Researcher: An arginine juts from a helix at this site on a Bacillales protein containing a methylated-DNA-[protein]-cysteine S-methyltransferase DNA binding domain. The binder is a nanobody.

Target: MTPFTERVIQLIQNIPEGKVATYGQIASLAGSPRAARQVVRILHSMSKKYQLPWHRVINAQGKIGLKDEQSYYEQLMRLEAEGIAFGQHDWIDLEIFQWKTDKDRC

Starting nanobody: QVQLVESGGGLVQPGGSLRLSCAASGFTVSSYLMTWVRQAPGKGPEWIADIFPWGFIDRDDSTKGRFTISRDNAKNTLYLQMTSLKPEDTALYYCTALDLSFPNGGGQDEYRGPGTQVTVSS

Folding the sequences together gives this model.
């Protein structure tokens, strides 16, 4: 496992309940701001093994990025149970719900 | 069945342009993470660009400004517009599609087409 992959896993594990992070946010915090594709691949391959809170990772438009209906509603249901409020077309207000870390301010 | 078929490759002179197409069937290109990759003889695969379901595009710096990824959702087709082609761009170009329906992993299907050859030579 690469150091980048380890950082991504740790970052995702630390997203607080009731907050979300974007794929690009996780990539940037892990040290490779252009690596959002790799964050998606890590979530895809490692979420089960490491019991990642994959549902807390969304796209930069404040939307669930998954298009499969079952996965979409599972993510929506888990976020709603954690207190995430959805607006029109299931939009999540990142000003309210995005995880704010000290590193994001650098 | 998921299928990806690339086309538009060929022989082109340095400085030339080509547009590659990746026609998809069995899924909607706007629902998958779509990627262009190339592989020159004797080399490993080289990532070029992706387009995410929500429209975000990320591109490799070495081809940035010369290569543009796009998609046409009505035609279910991914494109790579290449300009200012160089001999070092000679490679097999193929598209991949990553299924995002199961973000918690396990034997996930990443689909790959057979590729289209691009040869840049005088």
């Amino acid at each position: 496992m690469t150091p980048f992959t380890e950082r991504v896993i740790q970052l995702i594990q630390n997203i607080p309940e009731g907050k979300v992070a974007t794929y690009g946010q996780i990539a940037s915090l892990a040290g490779s701001p252009r690596a959002a594709r790799q964050v998606v691949r890590i979530l895809h391959s490692m979420s089960k093994k490491y019991q990642l809170p994959w549902h807390r990772v969304i796209n930069a438009q404040g939307k669930i990025g998954l298009k499969d209906e079952q996965s979409y509603y599972e993510q929506l249901m888990r976020l709603e149970a954690e207190g995430i409020a959805f607006g029109q077309h299931d939009w999540i207000d990142l000003e309210i719900f995005q995880w704010k870390t000290d590193k994001d301010r650098c | 069945q998921v299928q990806l078929v690339e086309s538009g490759g060929g022989l082109v002179q340095p400085g030339g342009s080509l547009r590659l197409s990746c026609a998809a069937s069995g899924f909607t290109v706007s629902s998958y993470l779509m990627t262009w990759v190339r592989q020159a003889p004797g080399k490993g695969p080289e990532w070029i660009a992706d387009i995410f379901p929500w429209g975000f595009i990320d591109r490799d710096d070495s081809t940035k400004g010369r290569f543009t990824i796009s998609r046409d959702n009505a035609k279910n087709t991914l494109y790579l517009q290449m300009t200012s082609l160089k001999p070092e761009d000679t490679a097999l170009y193929y598209c991949t599609a990553l299924d995002l329906s199961f973000p918690n992993g396990g034997g996930q299907d990443e689909y790959r087409g057979p590729g289209t050859q691009v040869t840049v030579s005088s």

What surrounds that arginine?

Modeller: Target Arg37 lies against binder Leu33, Trp47 and Phe52 and forms a salt bridge with binder Asp50. Numbering is sequential, without an antibody scheme. All structures and binding outcomes here are computed, not measured.

Researcher: The first round is S31Y in CDR1, where the serine rests against target Lys67. What happens?

Modeller: The modelled interface deteriorates, leaving no reliable pose. Tyrosine may be too bulky there.

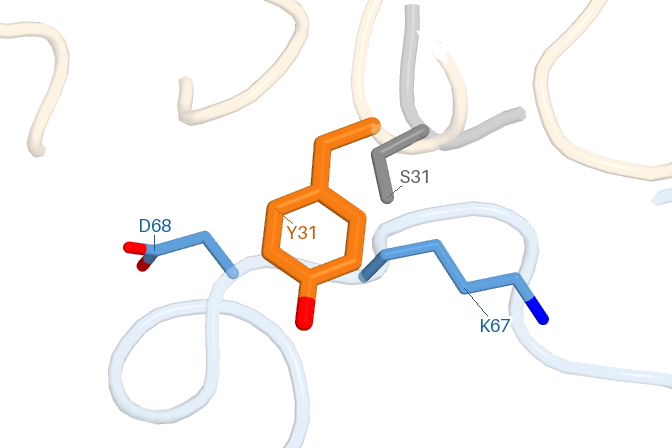
S31Y near target Lys67 and Asp68, with the old side chain gray, the new orange and target residues blue. These views use one predicted model apiece and draw its polar contacts as dashes; the text counts only contacts that most of the models share.

Researcher: And W54D with Q108E? Binder Trp54 in CDR2 touches target Tyr23, Asn59, Gln61 and Gly65; Gln108 in CDR3 has no consistent partner.

Modeller: The interface deteriorates. Losing the broad ring is a plausible cause, though either change could be responsible.

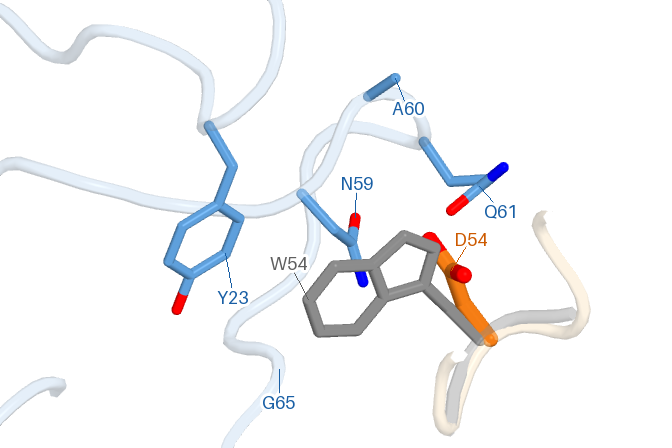
W54D overlaid on the earlier pose, near target Tyr23, Asn59 and Gln61.

Researcher: What about D58Y with R59Q? Binder Asp58 forms a salt bridge with target Arg34, and Arg59 makes a backbone hydrogen bond there.

Modeller: Together they worsen the interface, perhaps because tyrosine cannot preserve the charge pairing.

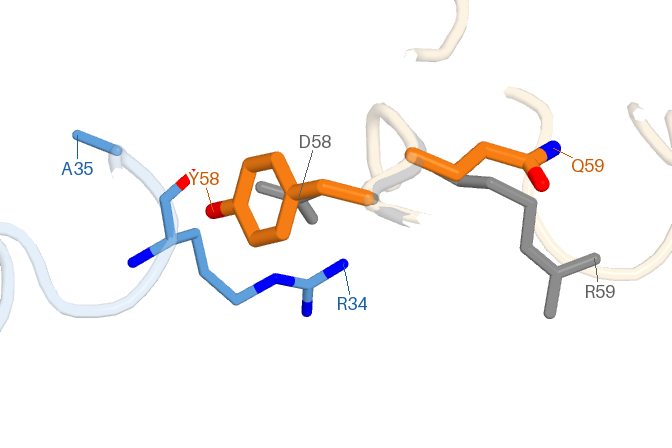
D58Y and R59Q overlaid on the earlier pose, near target Arg34 and Ala35.

Researcher: How does W54Y fare, replacing the tryptophan against target Tyr23 and the nearby loop?

Modeller: The interface deteriorates. Being aromatic seems insufficient; this patch may need tryptophan's larger surface.

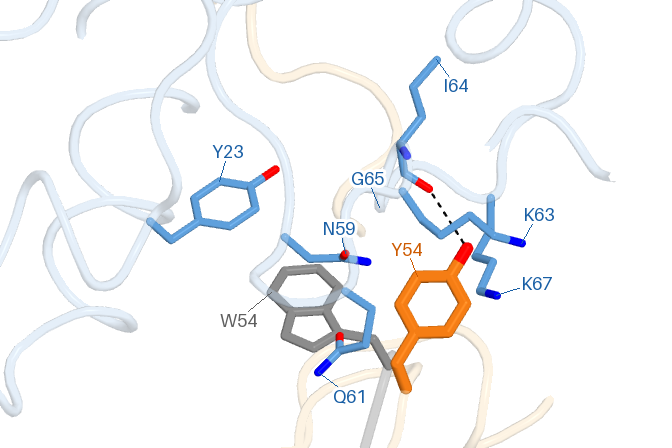
W54Y near target Tyr23, Asn59, Gln61 and Gly65.

Researcher: Next come G105L and Q108D. Binder Gly105 bonds backbone to backbone with target His44, while Gln108 lacks a stable contact.

Modeller: The modelled interface gets worse. Glycine may permit a loop shape that leucine resists, but its effect is not isolated.

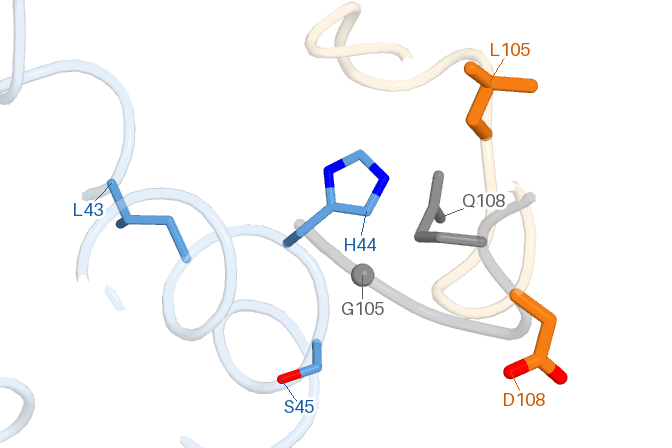
G105L and Q108D overlaid on the earlier pose, near target His44.

Researcher: What of F52V, S101N, P103E and G105L together? Binder Phe52 contacts target Ala36 and Arg37, Ser101 grazes His44 and Asp68, Pro103 meets the target's Trp54, and Gly105 bonds to His44.

Modeller: The interface deteriorates, with no dependable placement. Lost nonpolar packing or a distorted CDR3 could explain it.

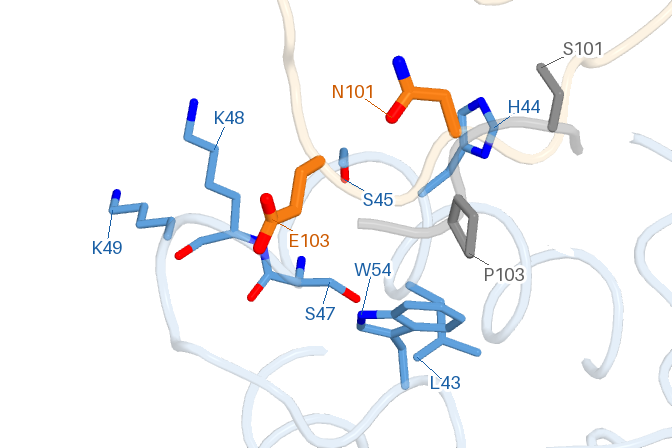
P103E and S101N overlaid on the earlier pose, near target His44, Ser47 and Trp54.

Researcher: And Q108N alone, shortening a side chain with no regular target partner?

Modeller: The interface worsens, for reasons the contacts do not reveal.

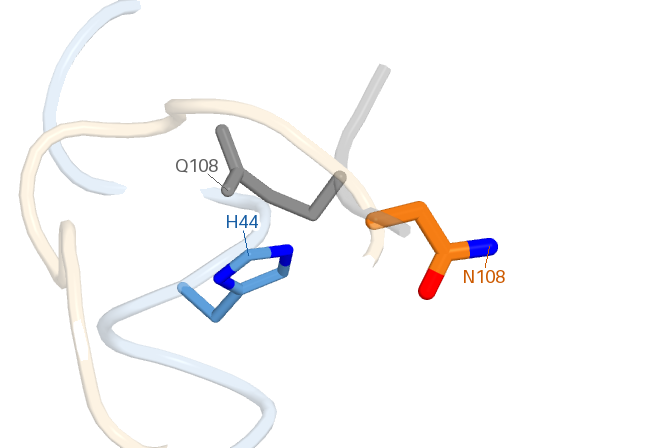
Q108N near target His44.

Researcher: D58N turns the acid paired with target Arg34 into an amide. What follows?

Modeller: A deterioration. Asparagine has nearly the same shape, so the negative charge probably matters.

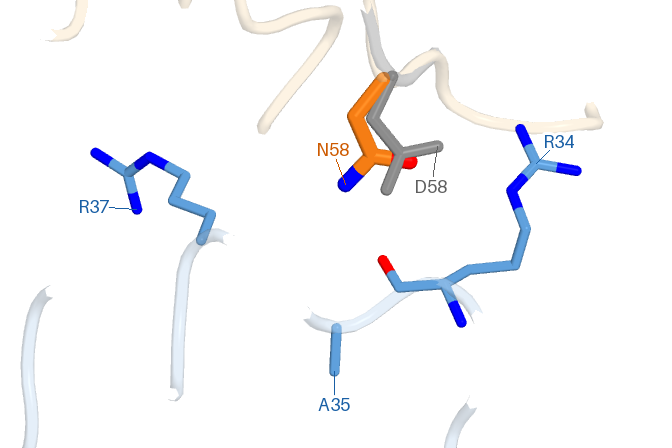
D58N overlaid on the earlier pose, near target Arg34, Ala35 and Arg37.

Researcher: What does L100K do in CDR3, where leucine leans on target Val40?

Modeller: The interface deteriorates, probably because a charge suits that nonpolar surface poorly. The starting nanobody remains the best design so far.

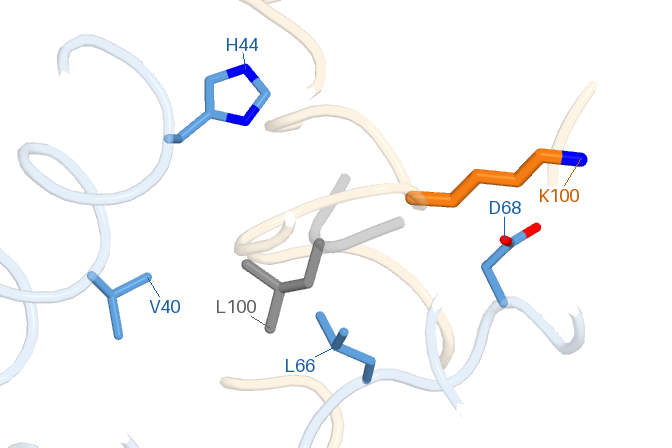
L100K near target Val40, His44, Leu66 and Asp68.

Researcher: And L100M, at that same Val40 contact?

Modeller: The modelled interface improves greatly, and the change is carried forward. Met100 keeps Val40 and adds a hydrogen bond between its backbone and that of target Lys67. Binder Leu33 and Leu98 now reach Val40 too, and Pro53 meets Lys67. A flexible, unbranched nonpolar chain may let the loops settle closer.

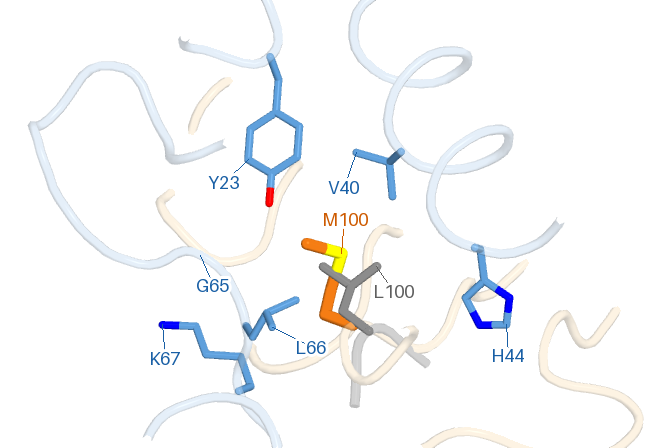
L100M near target Tyr23, Val40 and Lys67.

Researcher: On that design, what about F52Q? The phenylalanine sits against target Ala36.

Modeller: The interface deteriorates sharply, and the pose becomes uncertain. A polar amide is probably a poor cover for alanine's methyl group.

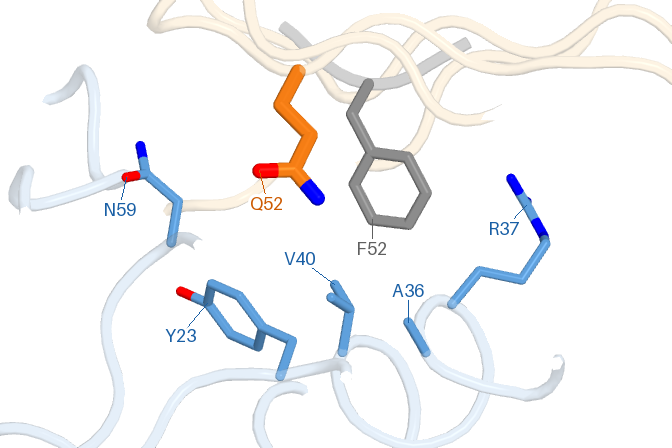
F52Q near target Tyr23, Ala36, Arg37 and Val40.

Researcher: And N104A with E110Y? Binder Asn104 hydrogen-bonds to target Ser71, and Glu110 forms a salt bridge with Arg41.

Modeller: The interface deteriorates. Ala104 only brushes target Lys48, Tyr110 lies against Arg41 without the charge pairing, and Met100 loses its backbone bond to Lys67. Packing apparently does not repay the lost polar contacts.

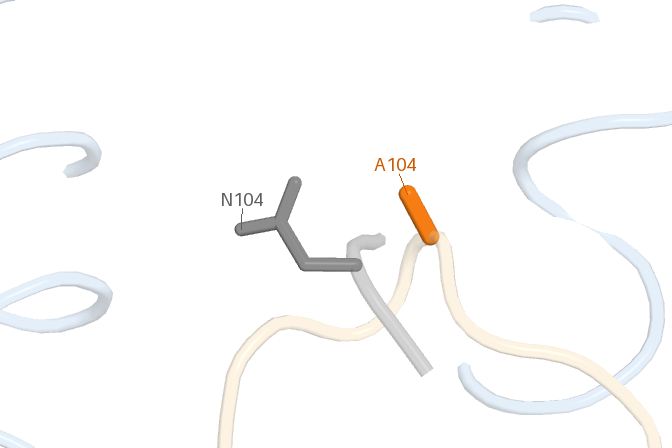
N104A, with the old binder overlaid on the new pose and no target residue close enough to draw.

Researcher: This round pairs F52W with D99E. Binder Phe52 touches target Ala36, and Asp99 has a backbone hydrogen bond with His44.

Modeller: A large improvement makes this the best design so far. Trp52 spans target Tyr23, Ala36, Arg37 and Val40, while Glu99 only skims Val40 and His44. Met100 gains target Tyr23 and Leu66, although binder Leu33 and Asp50 lose some packing. The wider ring may drive the gain, but neither change is tested alone.

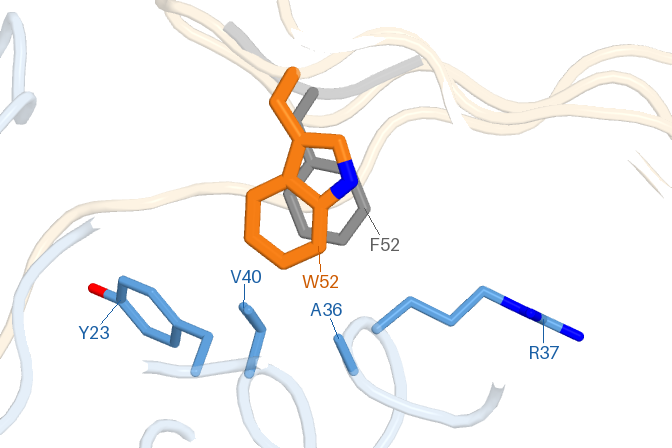
F52W near target Tyr23, Ala36, Arg37 and Val40.

Researcher: What about D109H? The aspartate both presses against and hydrogen-bonds to target His44.

Modeller: The interface holds about level, so the change is not kept. His109 retains the packing without the hydrogen bond, and binder Ser101 also loses its backbone bond to His44. Those bonds seem dispensable here.

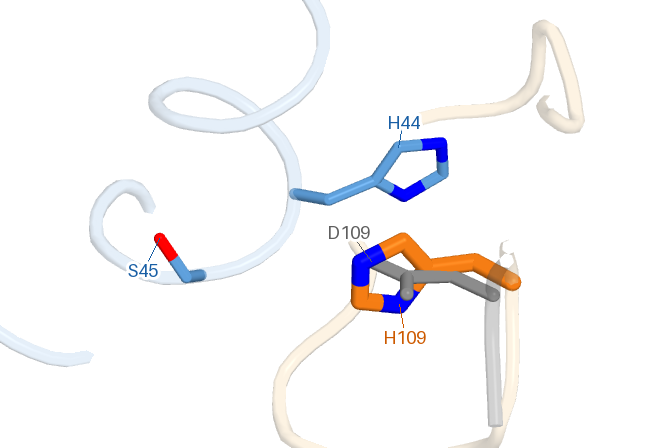
D109H near target His44 and Ser45.

Researcher: Now take W52F, R59W, F102M and D109H. Binder Trp52 covers the target's Ala36 patch, Arg59 bonds to Arg34, and Asp109 to His44. Binder Phe102 contacts target Val40, Leu43, His44, Trp54 and Leu66, with a backbone bond to Ser71.

Modeller: The modelled interface improves, and all four are carried forward. Met102 keeps target Trp54 and the Ser71 bond, and now lies along Gln70, Ser71 and Glu74. Phe52 retreats to Ala36, Trp59 grazes Arg34, and His109 rests on His44. Binder Leu33, Asp50 and Trp54 regain packing, while Met100 loses Leu66. Methionine may fit the helix around Ser71 better, but credit belongs to the combination.

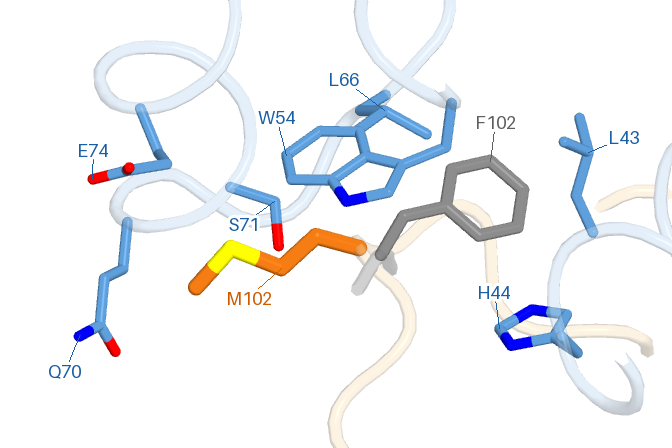
F102M near target Trp54, Gln70, Ser71 and Glu74.

Researcher: How about L33T with S101T? Binder Leu33 contacts target Arg37 and Val40; Ser101 lightly touches His44, Leu66, Asp68 and Ser71.

Modeller: The interface deteriorates badly. Threonine may be too short and polar to replace leucine, though the CDR3 change could contribute.

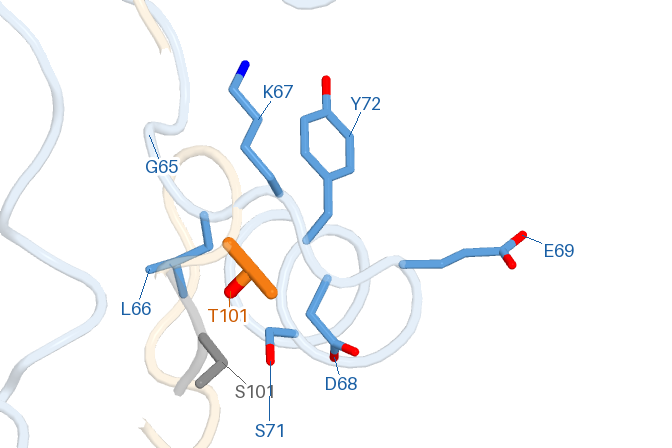
S101T overlaid on the earlier pose, near target Leu66, Asp68 and Ser71.

Researcher: And W54T with L98T? Binder Trp54 covers target Tyr23, Asn59, Gln61 and Gly65, while Leu98 meets Val40 and His44.

Modeller: The deterioration is large, with no trustworthy pose. Both changes shrink nonpolar side chains, probably leaving these patches poorly covered.

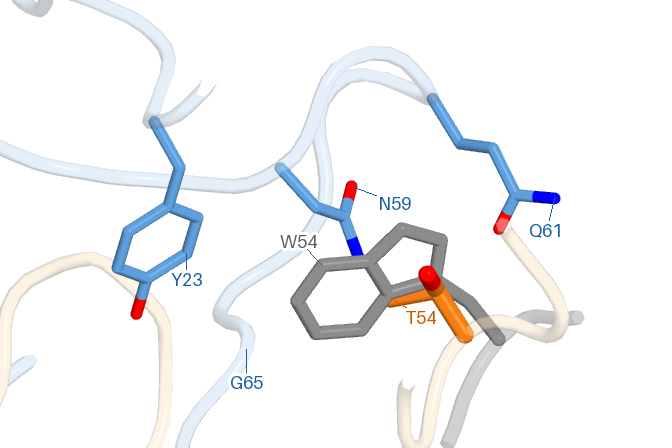
W54T overlaid on the earlier pose, near target Tyr23, Asn59, Gln61 and Gly65.

Researcher: What of F52P, M100E, P103L and G105S? Binder Phe52 touches target Ala36, and Met100 contacts Val40 and Lys67, with backbone bonds to Lys67 and Asp68. Pro103 meets target Ser47 and Trp54, while Gly105 brushes Lys48.

Modeller: The interface deteriorates steeply. Glutamate near nonpolar Val40 and acidic Asp68 may be unfavorable, and the proline changes could reshape both loops. No single cause can be separated.

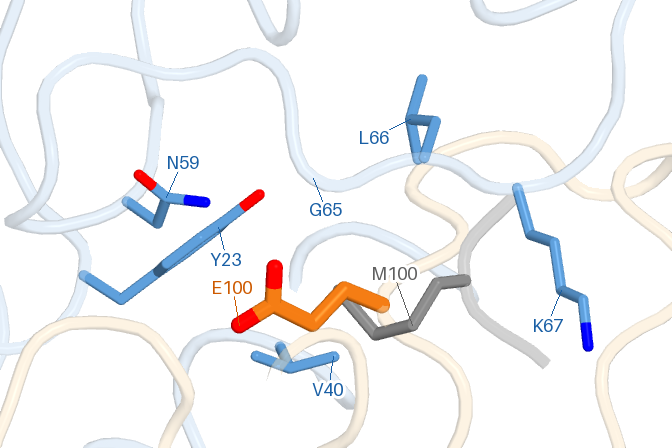
M100E near target Tyr23, Val40, Leu66 and Lys67.

Researcher: Which design is best overall?

Modeller: The one carrying R59W, D99E, L100M, F102M and D109H. Its interface is confidently modelled and ranks far above the start.

Final nanobody: QVQLVESGGGLVQPGGSLRLSCAASGFTVSSYLMTWVRQAPGKGPEWIADIFPWGFIDWDDSTKGRFTISRDNAKNTLYLQMTSLKPEDTALYYCTALEMSMPNGGGQHEYRGPGTQVTVSS

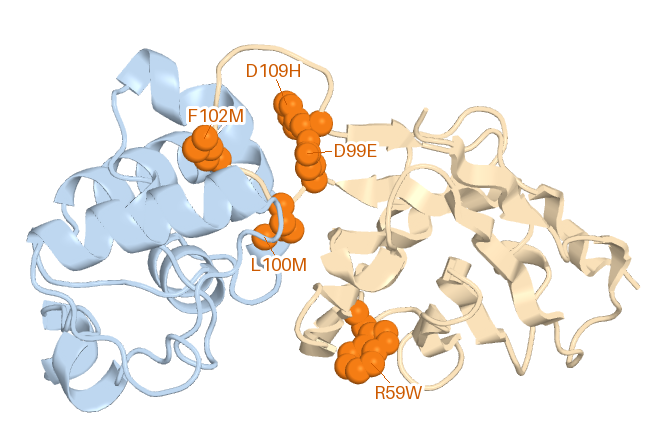
The final complex, with the target pale blue, the binder pale orange and side chains that differ from the start as orange spheres.

Researcher: What does this target want from a binder?

Modeller: The predictions favor nonpolar cover for target Ala36 and Val40: phenylalanine or tryptophan at binder position 52, leucines at 33 and 98, and methionine at 100, the only change shown to help by itself. They favor binder Trp54 against target Tyr23 and the nearby loop. Binder Met102 and Pro103 cover the target's own Trp54, though their support comes only from combined changes.

Around that core, they favor acids facing arginines: binder Asp50 at target Arg37, Asp58 and Asp61 near Arg34, and Glu110 at Arg41. Of these, only Asp58 is tested alone.

In the binder, they argue against a charge at 100, a polar amide at 52, anything smaller at 54, a neutral residue at 58 and a bulky ring at 31. They also favor leaving Gln108 alone, despite its lack of a lasting contact in the starting design.